The target was an NmrA-like family protein from the Colletotrichum gloeosporioides species complex. Its site combined hydrophobic helix surfaces, an exposed strand and several loops, and the binder was an 81-residue minibinder with three helices and a short strand. All structures and binding effects here were predicted by a model, and none is an experimental finding.

Target sequence: MNSTSIRKVLVIGASGNVGSSAIKALLEDGFQVTGLTRETSVASLPQGVTHLKSDFSEASLANIFKSQDAVVSTLSSISPAGALASQNSLIDAAIAAGVKVFIPSEYGVDTADPSAPEIIPFLADKIETLNYLKKNQDKISWTAIVSGAMFDWGLAIPGFGGWNVAARTATIYDGGDIPFDATNLDQVGRAISKSLKNPELTRNQHVYVNSFTITQNQVSSPRESYRRQV

Starting binder: SDLNDRLIELLQEYIAKAFDGDDPDAIEAVLEKIKPVFKEIDKTPNWYLPDDDDDDAARRRGPYRMSLEMAPVVFPVFAFV

In silico complex, binder last:
């Protein structure tokens, strides 16, 4: 009997951009989805999703994680929900509940790269979480989704990609020819769902997904004179 | 690919119009052209698994690795949602 079949999936941070994209893809792939938000959340979740709220206490998580096959975290460590429970305490609750797969909140920079902590200090929490999962991978499997820049979401954010519309400047890093991976939010959701459809292929690994790869100079028109070099 | 070239053209147009302070409706029209290109690109995603977890495996991930020097500007402050 194959015990790795995933059917029931809990999404933590269910009303966020990654969380809602994960839910969309999971529903399309036929999973039974529960979305978890804070008790004070006023968000609504899509039809077809069981919506649960939690104060993120140990007792609440034990009850909520019961009977879940997988837990997908989309929490930021600096978000209000992330302040209520550490990622390690979420992992402990998942192990105690018999959850088979935990997907940590990554969705960005490649945390398998050994130079990442030196360049981006806020990644320390993500790397600590990943190390905790690796230490416990005999008790629960994990899959970390590396997606690069969430580009369709980022376009609406001032300063994304070095482009500051208000200041009419474009800050160009390292000459502007360093490629970066970009992934649409829906593709991140699909990567989460496909990983849970194929747990034997994705267990205890980083999974790399990309919608496209570009450089700053490719997007900057040669005839535009608004850019600023750094 | 032709889809990547089309996306780059539209992104160039979007950035130029936004910086020139063009009519908000004209800027939005470019974004509406970009959406279906995103959808078409995503029909054939680049998806792969590493061969192993050690540092030497980095050479096997190919060109999809992100430049870490750009991370703060492609992950907006608290790029966590």
């Amino acid at each position: 009997m194959n015990s790795t079949s995933i059917r029931k999936v809990l999404v933590i941070g269910a009303s966020g951009n990654v969380g809602s994209s994960a839910i969309k893809a999971l529903l399309e792939d036929g999973f039974q989805v529960t979305g978890l938000t804070r008790e004070t959340s006023v968000a609504s979740l899509p039809q077809g999703v069981t919506h649960l709220k939690s104060d993120f206490s140990e007792a609440s998580l034990a009850n909520i994680f019961k009977s879940q096959d997988a837990v997908v975290s989309t929490l930021s460590s600096i978000s209000p929900a992330g302040a209520l429970a550490s990622q390690n305490s979420l992992i402990d609750a998942a192990i105690a509940a018999g959850v088979k797969v935990f997907i940590p909140s990554e969705y960005g920079v490649d945390t398998a790269d050994p130079s990442a902590p030196e360049i981006i200090p806020f990644l320390a929490d993500k790397i600590e979480t990943l190390n905790y999962l690796k230490k416990n991978q005999d008790k629960i499997s994990w899959t970390a989704i590396v997606s690069g820049a969430m580009f369709d979401w980022g376009l609406a954010i001032p300063g994304f990609g070095g482009w500051n519309v208000a200041a009419r400047t474009a800050t160009i890093y390292d000459g502007g020819d360093i490629p970066f991976d970009a992934t649409n939010l829906d593709q991140v959701g699909r990567a989460i769902s496909k990983s849970l459809k194929n747990p034997e292929l994705t267990r205890n690994q980083h999974v790399y997904v990309n919608s496209f790869t570009i450089t700053q100079n490719q997007v900057s028109s040669p005839r535009e004179s608004y850019r600023r070099q750094v | 690919s032709d889809l990547n070239d089309r996306l780059i053209e539209l992104l160039q147009e979007y950035i130029a119009k936004a910086f020139d302070g063009d009519d908000p409706d004209a800027i939005e029209a470019v974004l509406e052209k970009i959406k279906p290109v995103f959808k078409e690109i995503d029909k054939t995603p680049n998806w792969y698994l590493p061969d192993d977890d050690d540092d030497d495996a980095a050479r096997r991930r190919g060109p999809y690795r992100m430049s870490l020097e750009m991370a703060p500007v492609v992950f907006p402050v608290f790029a966590f949602v």

Mutations were always in the binder, and target residues are marked as such.

## Round 1: Q12P+F80Y

Q12, in helix 1, hydrogen-bonded to the backbone of target Q218 and touched target V219; F80, in the tail, lay against target I78 and F122. In the prediction, Q12P+F80Y appeared to impair binding severely. P12 kept only the V219 contact, and Y80 moved to target W153 and I157. Proline may have strained the helix, but neither mutation was tested alone.

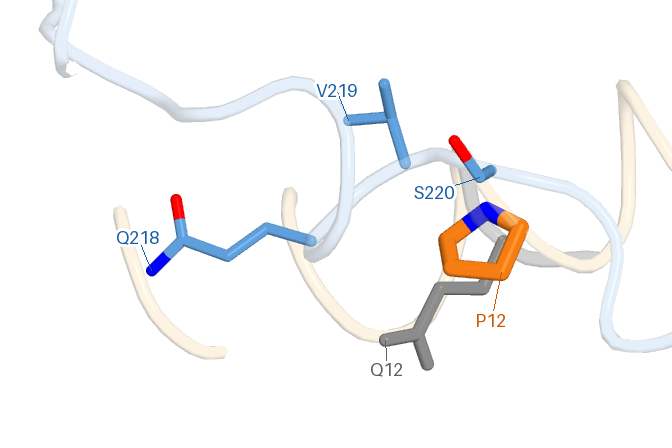
Q12P beside target Q218, V219 and S220, with the old side chain gray, the new one orange and target residues blue. Throughout, dashed lines are the polar contacts of just the one model drawn; the description keeps to bonds found in a majority of the models.

## Round 2: L11E

L11, in helix 1, sat against target F151, L155 and V219. Per the model, L11E probably lowered affinity sharply. No reliable complex emerged, presumably because a carboxylate is costly to bury in such a hydrophobic patch.

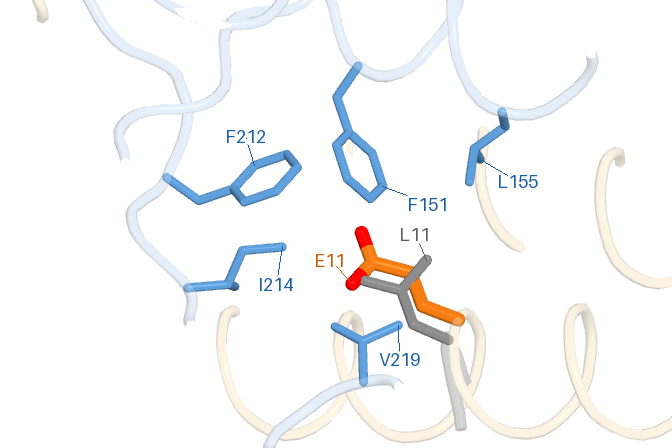
L11E with target F151, L155, F212, I214 and V219.

## Round 3: L7D+F75L

L7, in helix 1, touched target F212, while F75, in helix 3, covered target G108, V109, G148 and A149. L7D+F75L was predicted to be likely detrimental to binding. D7 made no lasting contact and L75 shifted to target F122, so lost hydrophobic cover at either site could have been responsible.

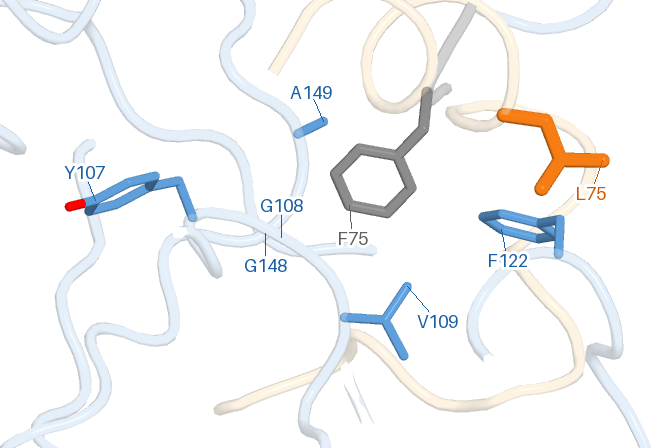
F75L with target G108, V109, F122, G148 and A149.

## Round 4: S67N

S67, in helix 3, only grazed target I178. Basically, S67N pushed predicted binding upward, and it was carried forward. N67 rested against I178, and binder M70 joined it there. The somewhat larger side chain probably filled space that serine had left open.

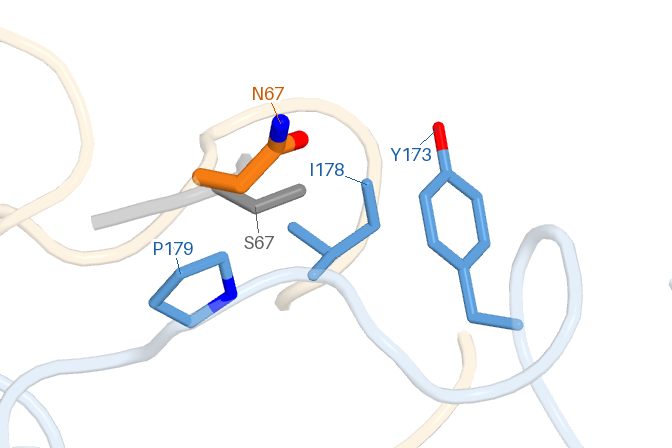
S67N with target Y173, I178 and P179.

## Round 5: Q12R+G62E

Q12 still met target Q218 and V219, and G62, in helix 3, had no consistent partner. Q12R+G62E probably left the modelled binder holding the target more tightly, and both mutations were kept. R12 retained the old contacts and added hydrogen bonds to target S221 and the backbone of target N217, plausibly through its longer reach. E62 found no partner, but neighboring P63 settled onto target F180, D181 and T213, so either mutation may have helped.

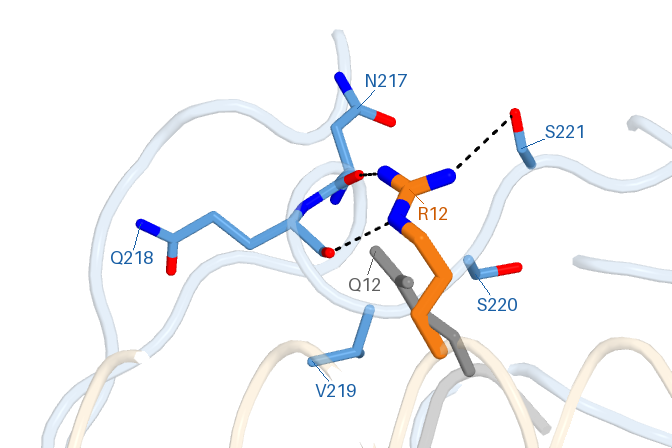
Q12R with target N217, Q218, V219, S220 and S221.

## Round 6: I15Y

I15, in helix 1, contacted target W163 and V219. Relative to the best design so far, I15Y seemed to leave predicted complex formation about unchanged, and it was not kept. Y15 held both contacts and reached target L155, suggesting room for a ring but little reward for one.

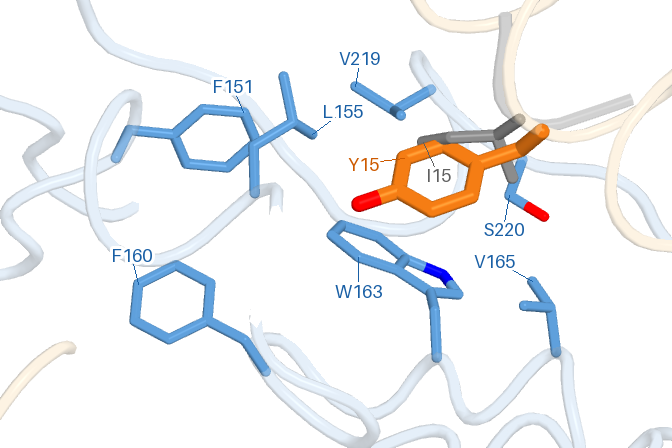
I15Y with target L155, W163 and V219 among its neighbors.

## Round 7: N67R

By now N67 lay against target G148 and D181, hydrogen-bonding to the latter's backbone. N67R appeared to impair predicted binding badly. R67 touched only target I178 and formed no salt bridge with D181. Arginine was probably too long for the spot asparagine occupied.

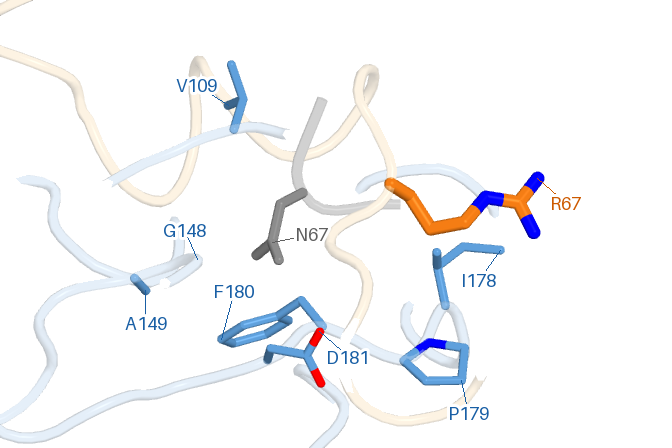
N67R with target G148, I178 and D181 among its neighbors.

## Round 8: N67K+F80L

N67 was anchored at target G148 and D181, while F80 touched target V109 and hydrogen-bonded through its backbone to target K126. Per the model, N67K+F80L probably lowered affinity. K67 merely brushed target Y173 and I178, and L80 had no stable contact. Lysine's poor fit echoed arginine's, although F80L may have contributed.

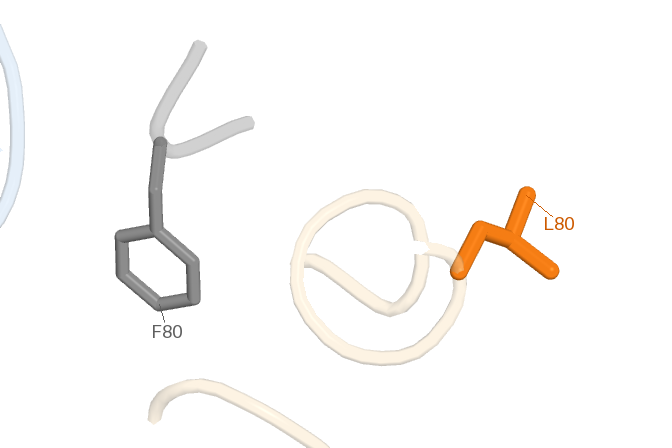
F80L, with the old binder overlaid on the new pose and no target residue near enough to draw.

## Round 9: P72D+F80L

P72, in helix 3, lay against target I119 and I120, and F80 met target V109 and K126. P72D+F80L was likely about neutral for predicted binding and was not adopted. D72 kept I120, while L80 skimmed target S76 and I78. This hinted that F80 was dispensable here and that N67K had caused the previous loss, unless D72 compensated.

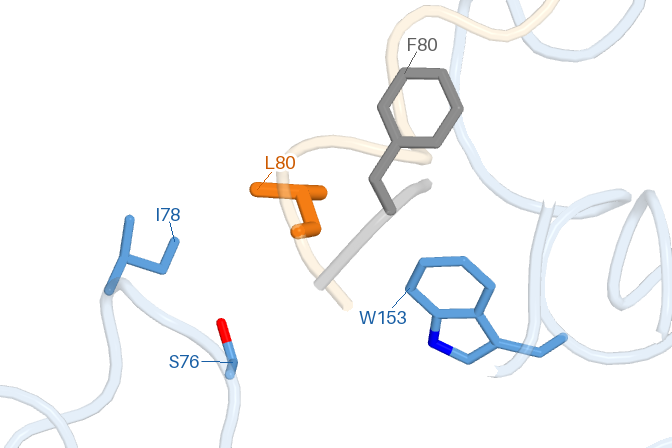
F80L near target S76, I78 and W153, with the old binder overlaid on the new pose.

## Round 10: A18W+R61F

A18, in helix 1, grazed target V165. R61, in helix 3, formed a salt bridge with target D110 and both touched and hydrogen-bonded to target Y208. Basically, A18W+R61F pushed predicted binding far downward. The model found no dependable pose; either new ring might have crowded the interface.

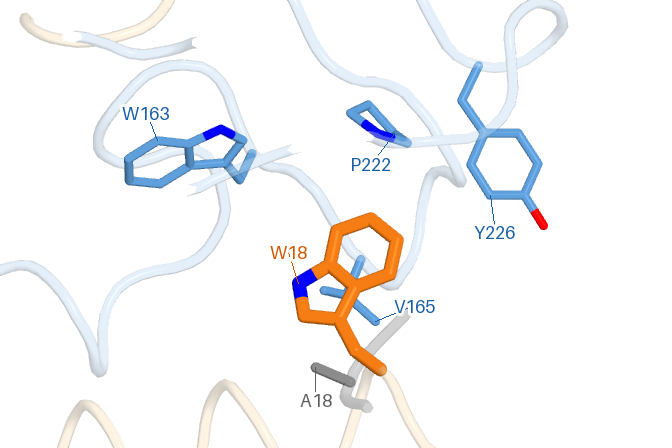
A18W near target W163, V165, P222 and Y226, with the variant overlaid on the earlier design's pose.

## Round 11: R61L+V74N

R61 engaged target D110 and Y208. V74, in helix 3, touched target G161, G162 and T171, pairing its backbone with both glycines. R61L+V74N probably left the modelled complex tighter, and both mutations were carried forward. L61 still lay on Y208, so the salt bridge was evidently not essential. N74 met target F160 and hydrogen-bonded to the G161 backbone, while binder P63 gained a backbone bond with target D181. This rearrangement may explain the gain, which could not be assigned to one mutation.

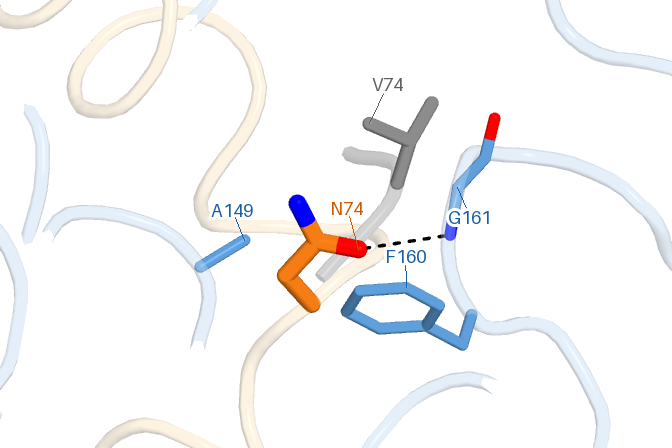
V74N near target A149, F160 and G161, with the old binder overlaid on the new pose.

## Round 12: Y64R+F80A

Y64, in helix 3, nestled among target V146, D181, Y208 and V209, hydrogen-bonding to D181 and the V209 backbone. F80 now touched target I78 and W153. Relative to the best design so far, Y64R+F80A seemed to strongly disfavor the predicted complex. R64 only brushed target N210, while A80 kept W153. Losing the well-seated tyrosine was the likelier cause, though it was not isolated.

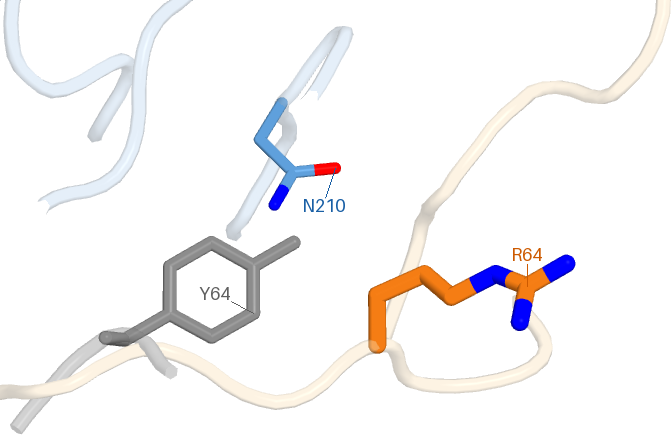
Y64R near target N210, with the old binder overlaid on the new pose.

## Round 13: A18L+P63I

A18 grazed target V165, and P63 lay against target P179, F180, D181 and T213, with its backbone bonded to D181. A18L+P63I appeared to impair modelled binding greatly. L18 made fuller contact with V165, but I63 lost T213 and the backbone bond. Proline may have set the local shape, or position 18 may have lacked room, as in the tryptophan round.

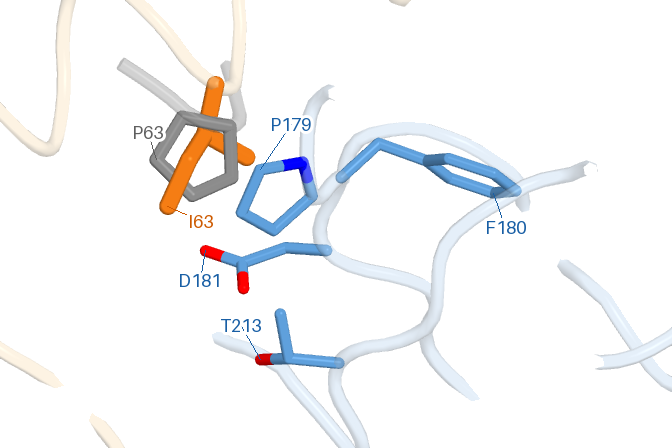
P63I with target P179, F180, D181 and T213.

## Round 14: I15E+F38L

I15 contacted target W163 and V219, and F38, in helix 2, covered target F151, D152, N184 and F212. Per the model, I15E+F38L probably cut affinity steeply. E15 traded V219 for target S220 and S221, hydrogen-bonding to the S221 backbone, and L38 lost D152. A charge beside W163, a smaller side chain at 38, or both may have outweighed the new bond.

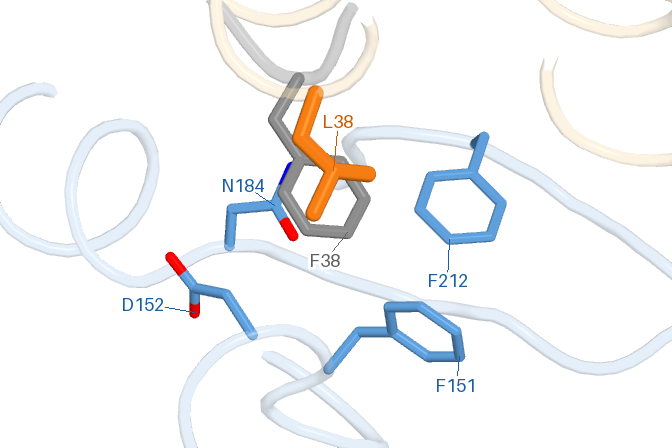
F38L with target F151, D152, N184 and F212.

## Round 15: I8F

I8, in helix 1, fitted against target I214, Q218 and V219. I8F was likely very detrimental to predicted binding. F8 kept the same partners, but binder R12 lost its hydrogen bonds to target N217 and S221. The ring may have nudged the helix out of position.

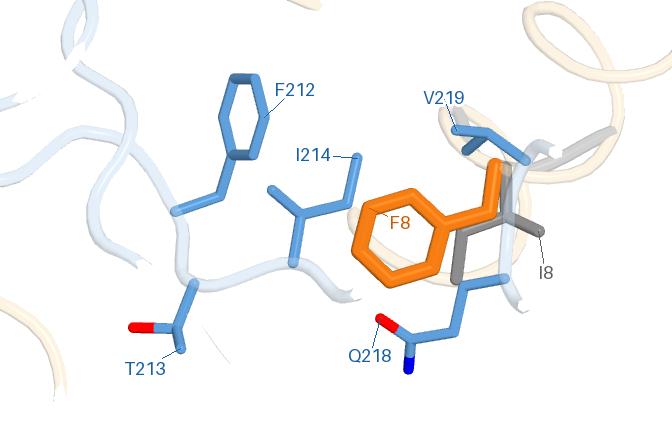
I8F with target F212, T213, I214, Q218 and V219.

## Round 16: V73R

V73, in helix 3, sat on target G161, G162, T171 and Y173. Basically, V73R pushed predicted binding downward. R73 stayed on Y173, added a backbone hydrogen bond to it and formed a salt bridge with target D174, but left the other partners. The close fit of valine was apparently worth more than the charge pair.

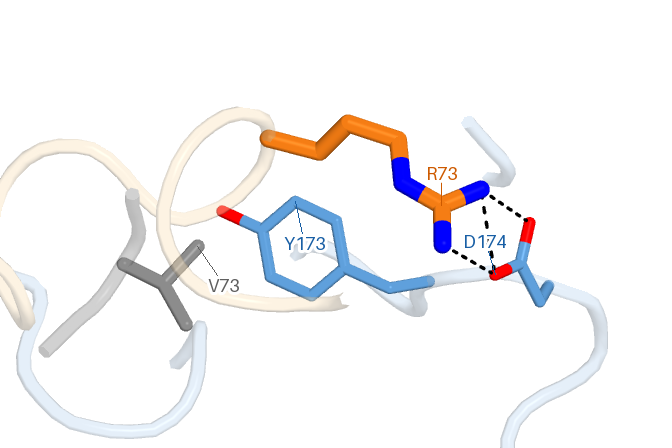
V73R near target Y173 and D174, with the old binder overlaid on the new pose.

## Round 17: P72M+A79L

In helix 3, P72 now only skimmed target I120 and Y173, while A79 touched target I78 and paired its backbone with target S77. P72M+A79L probably left the modelled binder holding less tightly. M72 settled on I120, and L79 moved to target F122, giving up both old contacts. Losing the backbone pairing may have mattered, but the mutations were not separated.

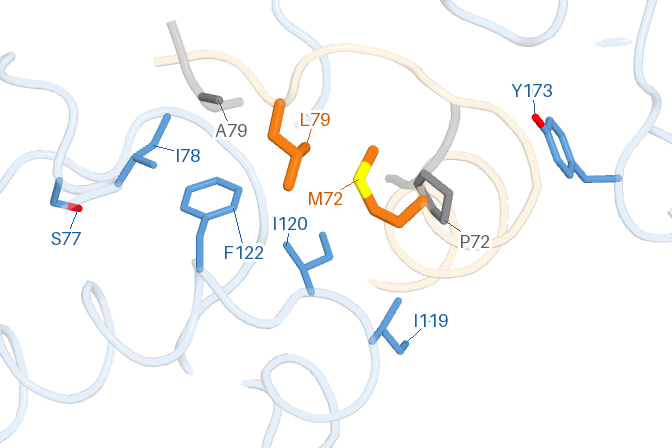
P72M and A79L with target S77, I78, I120, F122 and Y173.

## Round 18: I8R+D42I

I8 lay against target I214, Q218 and V219. D42, in helix 2, touched target Q187, hydrogen-bonded to target N184 and S211, and formed a salt bridge with target R190. Relative to the best design so far, I8R+D42I seemed to disfavor predicted complex formation heavily. No trustworthy pose remained. A charge at a largely hydrophobic spot and a nonpolar residue in a polar network were both plausible causes.

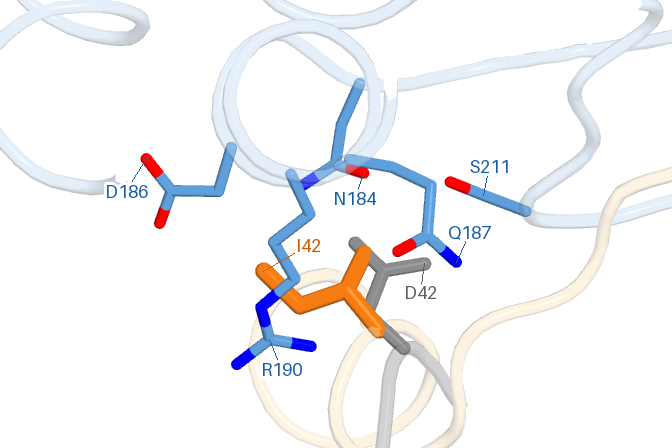
D42I with target N184, D186, Q187, R190 and S211.

## The resulting design

The best design overall came from round 11 and carried Q12R+R61L+G62E+S67N+V74N. It was predicted to bind far better than the start, with a confidently modelled interface.

Final binder: SDLNDRLIELLREYIAKAFDGDDPDAIEAVLEKIKPVFKEIDKTPNWYLPDDDDDDAARRLEPYRMNLEMAPVNFPVFAFV

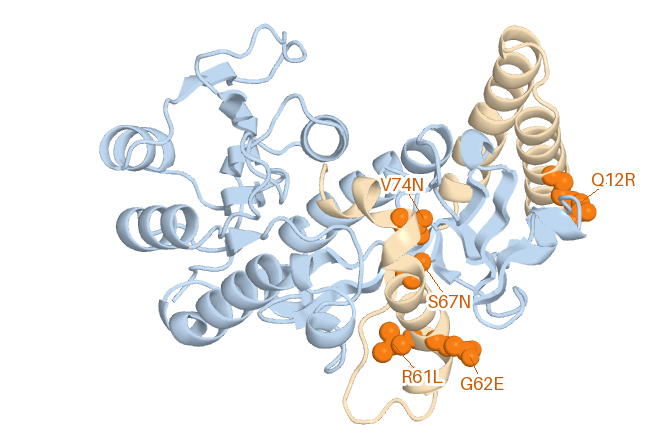
The final complex, with the target pale blue, the binder pale orange and side chains that differ from the start as orange spheres.

## What the target wanted

The predictions favored a hydrophobic face on binder helix 1, with L7, I8, L11 and I15 covering target F151, L155, W163, F212, I214 and V219. Position 8 preferred isoleucine to a ring, whereas 15 tolerated tyrosine. Beside them, the best design had R12 bonding to the target's backbone.

Elsewhere, the favored binder kept aromatic F38 against target F151 and F212, and acidic D42 at target R190, although both were changed only in pairs. Its strand, never mutated, paired N46 and Y48 with target N210 and Y208. In helix 3, P63, aromatic Y64 and compact, polar N67 gathered around target D181, while small V73 and polar N74 met the loop at target G161.

The predictions argued against charges on the hydrophobic face, proline at 12, long basic side chains at 67 or 73 and, less certainly, bulk at 18. An added salt bridge or hydrogen bond did not reliably make up for a lost close fit.